# A nanobody against a Chlorovirus GIY-YIG domain-containing protein

A surface that mixes oily side chains with charged ones poses a chemical problem: a binder must cover the first without leaving the second buried and unpaired. This site on a Chlorovirus GIY-YIG domain-containing protein combined hydrophobic and aromatic residues with arginines, lysines and glutamates, spread over helices, strands and loops.

Target sequence: MDHELLQVLRESAIANVRVSNQYKKMDREYYNGNRYFTYALLLQNNKIYVGDTSNIYSRLMSHFEMSESSAKWVKLHGPVKRVLEITYDAPPGAENERTLEYADIFGYENVRGGYHCKLDMATPPSSLDNFKRGQMKHKFLQRDEIRQIELDIRAIVAEKIDNTFTQE

Starting nanobody: QVQLQESGGGLVQAGGSLRLSCAASGSNFRKIRFDWDRQAPGKQRELVATISLFGSTNYADSVKGRFTISRDNAKNTVYLQMNSLKPEDTAVYYCNAFDADSDSDDGYYWGQGTQVTVSS

The two are predicted to dock like this:
Amino acid sequence: MDHELLQVLRESAIANVRVSNQYKKMDREYYNGNRYFTYALLLQNNKIYVGDTSNIYSRLMSHFEMSESSAKWVKLHGPVKRVLEITYDAPPGAENERTLEYADIFGYENVRGGYHCKLDMATPPSSLDNFKRGQMKHKFLQRDEIRQIELDIRAIVAEKIDNTFTQE
Amino acid sequence: QVQLQESGGGLVQAGGSLRLSCAASGSNFRKIRFDWDRQAPGKQRELVATISLFGSTNYADSVKGRFTISRDNAKNTVYLQMNSLKPEDTAVYYCNAFDADSDSDDGYYWGQGTQVTVSS
């Protein structure tokens, strides 16, 4: 194996470890205490993904880079176009309620999350017809906080891609 | 594209009230999150209130309990009810729309602003 190629591969691997540790640290510094988040992502072609996590930076990172740990819906309709919403201290069931709320506005065929994760849904789920709105109080991040998280994630993903595949 | 028209600004004495309106057109109102921002002379623009697609609200600490944001999806209008006004509330108030369907880079649209002046 070419020694120059081995050096490039080694340097890329070190940078990827550095980037991975960076977003784990950001999750610990900002959201320590096992907070639960829900989030909504706008994808391509007006598709929306709703998810939840206790590790918002790590989870959004996986979606933005469309890694193996990302959702099938996000990998199918990505890349992520923008972050629509992040709620915090989410109660049980918040992901499913929010998924149905987005589906009511944007159409069930365009939205996936929670129990509504089938890629090809032929008919509206019956839960959409019986859905009661506003049952849960959603605490959400302000515009500038969401924007900053998105900018941070995009910068980290861009650095990681450059370090992994920078070949002239 | 979303077009925003603010109204309802003016001159009011401290302790008084005003109601700002923001009429939105050019997109699906139900899909839009709205903010009210304000900018006093020589100061940075400040987020005042937010209302989500689903009616959830958030407020800056400086206005909590005095200001109320609301939306009327039937009239395609967002309101900011401002009570117990203080001279410190003097600013240009901007309506701001975040439209998920937008072709713009960040999805944000801004109105022209309406002046609110609170005299002591």

Residues were numbered sequentially along each chain, without an antibody numbering scheme. All structures and outcomes were computed, and none was confirmed by experiment.

## The helical face and the neighbouring strand

In round 1, the binder bearing F54M + Y59Q was predicted to fall far below the running best, then the starting design. Binder F54, in CDR2, had packed against target R98, E101, Y102 and I105, while binder Y59 had no steady contact. The variant gave no reliable pose. Flexible methionine may have been a poor substitute for a flat ring on this helix.

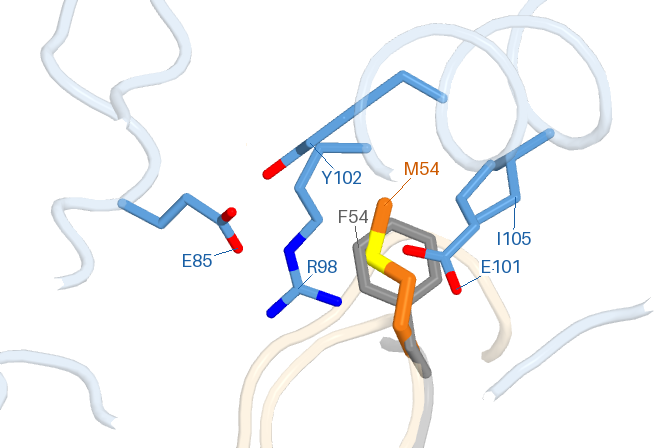
F54M beside target R98, E101, Y102 and I105, with the old side chain gray, the new one orange and target residues blue. The close-ups each come from a single predicted structure, whose polar contacts are dashed; only those that persist from model to model count as bonds in the text.

In round 2, variant D106F + G107A had far lower predicted affinity than the running best. In CDR3, the backbone of binder D106 had hydrogen-bonded to target R82, which binder G107 only grazed. The variant could not be placed with confidence. Losing an acid near arginine, or the flexibility of glycine, could have unsettled the loop.

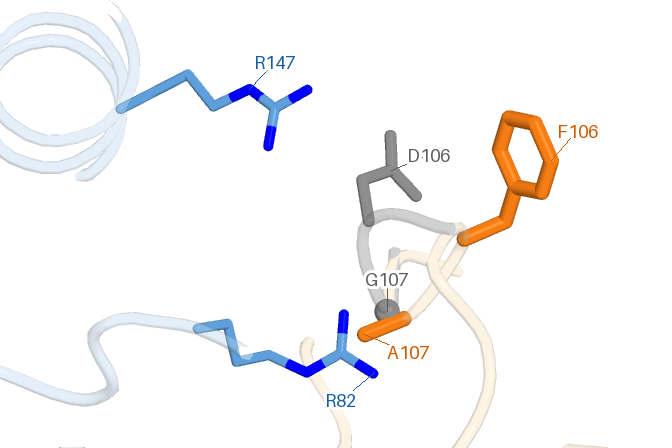
D106F + G107A superposed on the earlier design's pose, with target R82 and R147.

In round 3, Y59K + F98I was predicted to reduce affinity relative to the running best. Binder F98 had rested on target strand residues R82 and L84, whereas isoleucine found no steady partner. Binder K59 merely brushed target Q142, and binder D105 lost its backbone hydrogen bond to target R82. The pair apparently gave up strand contacts for little return.

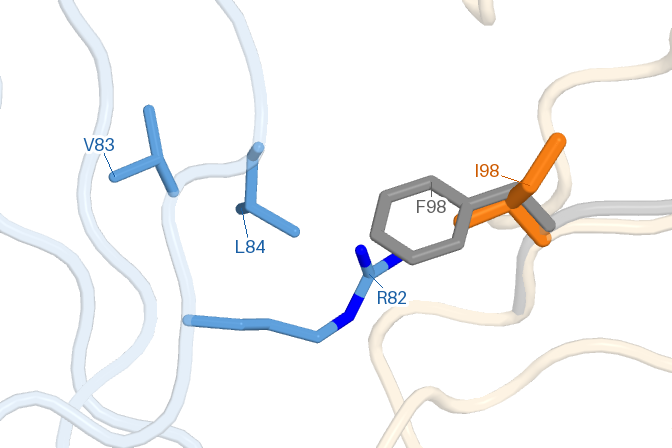
F98I with target R82, V83 and L84.

## The flanks of CDR2 and CDR3

In round 4, modelled binding after L53I + Y108E was stronger, and the variant became the running best. Binder I53 kept leucine's contacts with target I105 and F106 and also reached Y102. Binder Y108 had lain against target R143, while the glutamate formed a salt bridge with target R82. Broader hydrophobic packing and the new charge pair plausibly outweighed hydrogen bonds lost by binder R33 and D105.

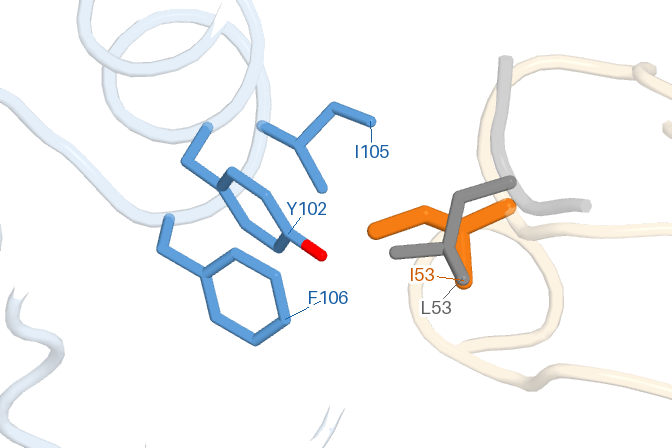
L53I with target Y102, I105 and F106.

In round 5, the binder bearing S56E + S104D outperformed the running best in the prediction and replaced it. Binder S56 had hardly reached target F140. The longer glutamate packed against target H138 and F140 and paired with R98, although it also approached the like charge of E85. Binder residue 104 went from grazing target K81 to no steady contact, making E56 the likelier, though unproven, contributor.

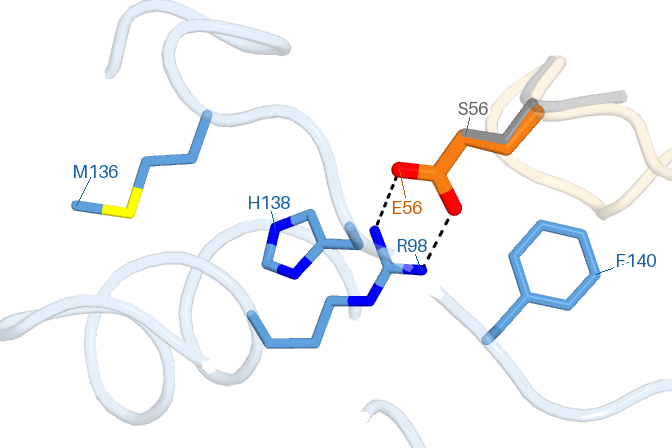
S56E with target R98, M136, H138 and F140.

In round 6, variant I53L + D101M had predicted affinity similar to that of the running best and was not kept. Binder L53 lost the contact with target Y102. Binder residue 101 exchanged a hydrogen bond to target N46 for packing against L42, N46 and F106. Gains and losses may have cancelled, or neither position was very sensitive to these replacements.

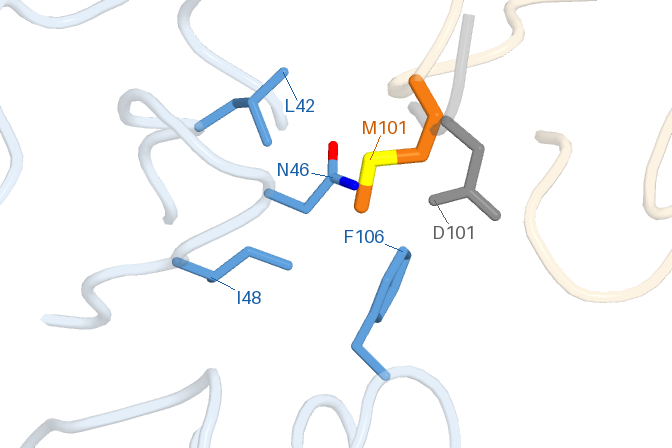
D101M with target L42, N46, I48 and F106.

## The aromatic contacts and their neighbours

In round 7, F98Y + S102W was expected to reduce affinity compared with the running best. Binder Y98 left target R82 and L84 for R143. Binder W102 kept serine's backbone hydrogen bond to target K81 and added packing against L42, N46, R82, L84 and F106. These broader contacts did not explain the decline.

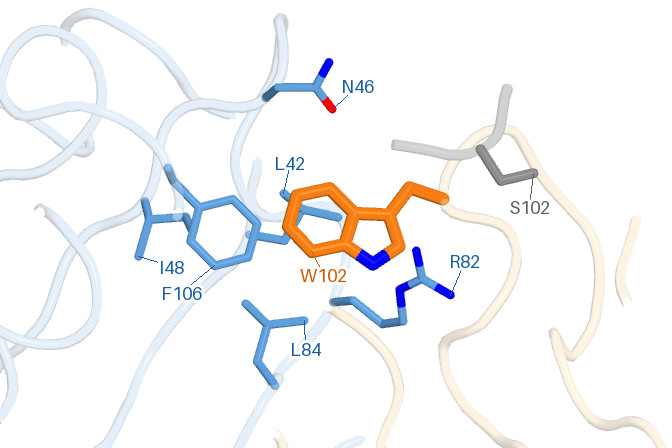
S102W with target L42, N46, I48, R82, L84 and F106.

In round 8, predicted binding after F54Y + D101N was far weaker than for the running best, and no dependable pose emerged. Tyrosine added a hydroxyl to the ring that had lain on the target helix, where it may have found no room or partner. Asparagine also removed the charge from binder D101, which had hydrogen-bonded to target N46.

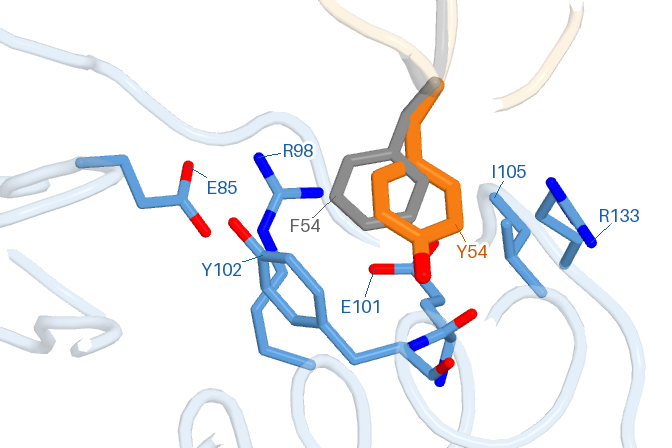
F54Y superposed on the earlier design's pose, with target R98, E101, Y102, I105 and R133.

In round 9, the binder bearing F54W + F98W was predicted to perform far worse than the running best. Binder W54 retained target R98, E101 and Y102, reached R133 and hydrogen-bonded to the E101 backbone, but lost I105. Binder I53 also lost target Y102, and binder W98 moved from target R82 and L84 to R143. The larger rings seemed to disturb the hydrophobic fit.

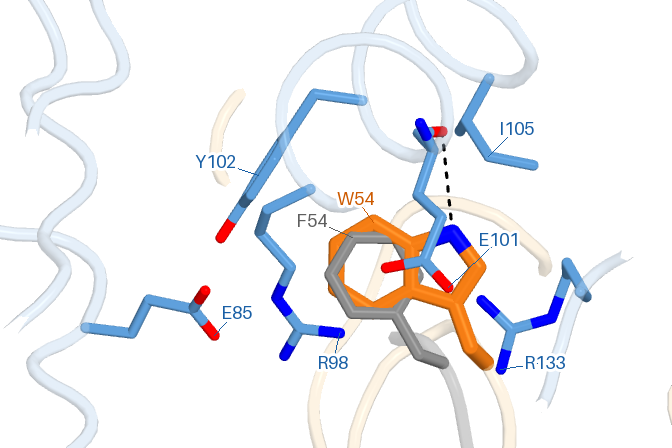
F54W with target R98, E101, Y102, I105 and R133.

In round 10, variant F98L + D99N had higher predicted affinity and became the running best. Binder L98 gave up the ring's packing on target R82 and L84. However, binder residue 99, previously without a steady contact, gained a backbone hydrogen bond to target R82, and binder A100 reached target L84. Binder N96 gained packing on target R143, while binder D106 lost its bond to target R82. Isoleucine at 98 had lost the same packing in round 3, so the benefit may have come from CDR3 resettling around both replacements.

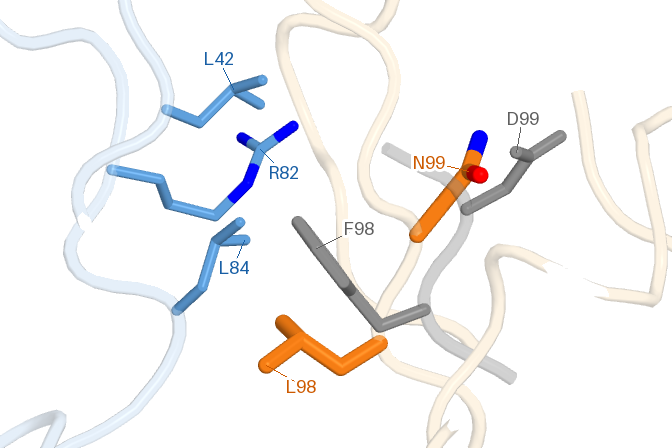
F98L + D99N with target L42, R82 and L84.

## The surface around target R143 and the CDR3 tip

In round 11, D35Y + S102D was predicted to reduce affinity sharply relative to the running best. Binder D35, in CDR1, had formed a salt bridge with target R143, against which tyrosine could only pack. Binder S102 had by now nestled against target Q44, N45 and N46, hydrogen-bonding to the backbone of L43 and N46. Aspartate only grazed target N46 and K81, and binder N99 and D104 lost their backbone bonds to target R82. Two polar anchors appeared to have failed together.

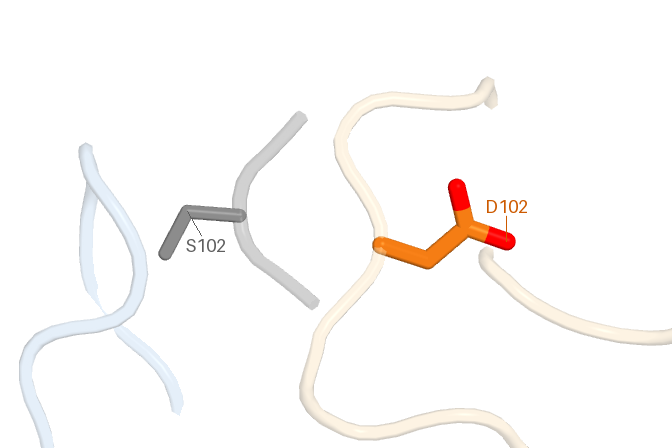
S102D with the old binder superposed on the new pose, where no target residue lay close enough to be drawn.

In round 12, computed binding after D35G + S102P was far weaker than for the running best. Glycine left binder position 35 with no steady contact. Binder P102 kept packing on target N46 and a backbone bond to K81 but, lacking both a hydroxyl and an amide hydrogen, lost serine's other bonds. Binder T50 and N58 also left target F140. New hydrogen bonds elsewhere apparently did not compensate.

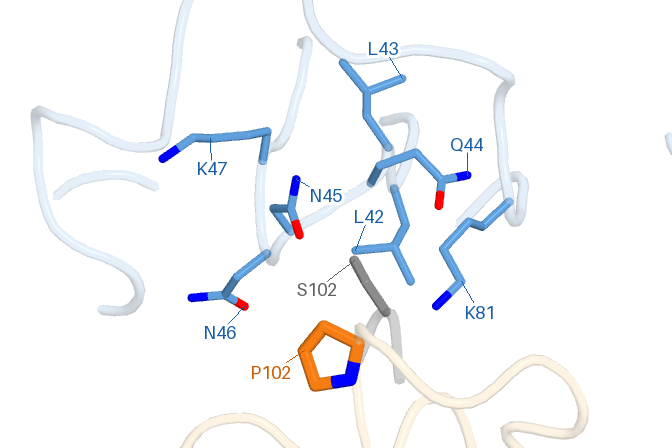
S102P with target L43, Q44, N45, N46 and K81.

In round 13, the binder bearing R33I + L98F underperformed the running best in the prediction. Binder R33 had packed on target F140 and hydrogen-bonded to the L141 backbone, whereas isoleucine only skimmed target L84 and R143. The restored binder F98 packed on target R82, L84 and R143, but framework residue D37 of the binder lost its salt bridge to target R143. The polar losses may have outweighed the recovered packing.

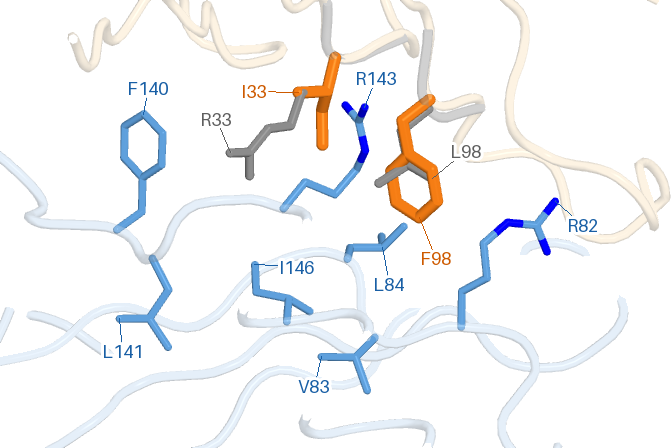
R33I + L98F with target R82, L84, F140, L141 and R143.

In round 14, variant D35N + F54K had far lower predicted affinity than the running best and yielded no trustworthy pose. Asparagine removed the binder charge that had paired with target R143. Lysine replaced the binder ring that had covered target Y102 and I105, putting a positive charge where target R98 had been a neighbour. Either could have accounted for the loss.

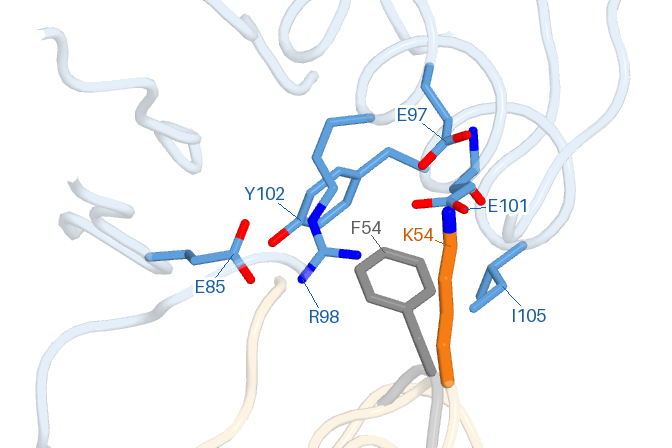
F54K superposed on the earlier design's pose, with target R98, E101, Y102 and I105.

In round 15, R33E + N96S was predicted to reduce affinity greatly compared with the running best. Binder E33 lost arginine's contacts with target F140 and L141 and scarcely touched R143. Binder S96 hydrogen-bonded to target R143, where asparagine had packed. As with R33I, the salt bridge from binder D37 disappeared, suggesting that R33 helped organize this region.

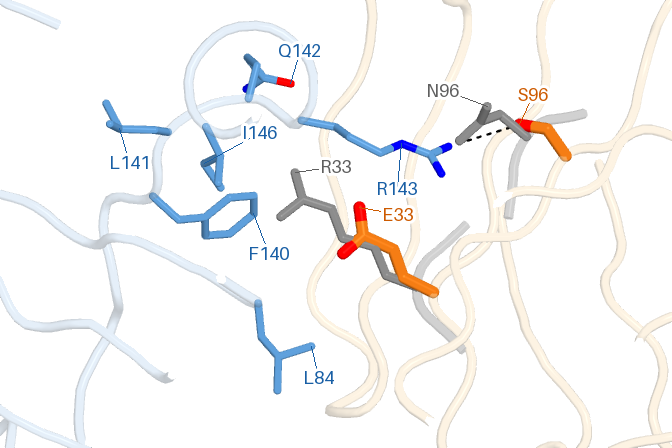
R33E + N96S with target L84, F140, L141, Q142 and R143.

## The assembled interface

The best design came from round 10 and carried L53I + S56E + F98L + D99N + S104D + Y108E. It had a confidently modelled interface and was predicted to bind far better than the start.

Final nanobody: QVQLQESGGGLVQAGGSLRLSCAASGSNFRKIRFDWDRQAPGKQRELVATISIFGETNYADSVKGRFTISRDNAKNTVYLQMNSLKPEDTAVYYCNALNADSDDDDGEYWGQGTQVTVSS

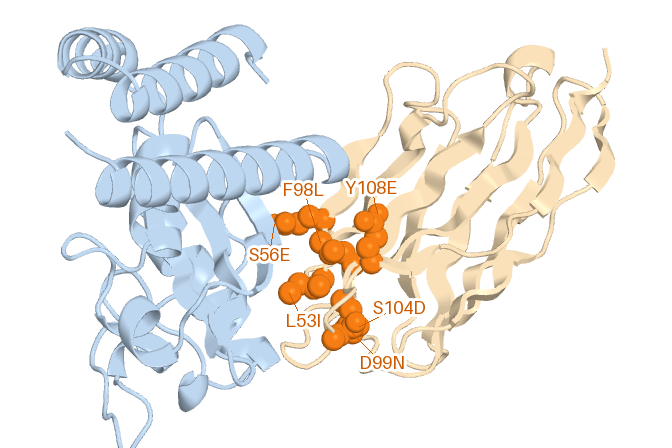
The final complex, with the target pale blue, the binder pale orange and side chains differing from the start as orange spheres.

Because replacements came in pairs, preferences at single positions remained inferences. On the target helix, the predictions favored binder F54 over R98, E101, Y102 and I105, with an aliphatic residue at binder position 53 covering target I105 and F106. They also favored acids facing the target's basic residues: in the final model, binder D35 and D37 paired with R143, binder E56 with R98, binder D105 with K81, and binder E108 with R147 rather than its earlier partner, R82.

Around the target's loops and strands, the predictions favored binder R33 against F140 and L141, a small hydrogen-bonding serine at binder position 102, and a CDR3 backbone able to bond to target R82. Leucine at binder position 98 was favored together with N99. Predicted affinity fell in every variant that replaced binder F54, D35, R33 or S102, enlarged the ring at 98, or altered the D106 and G107 pair, so those were the changes to avoid.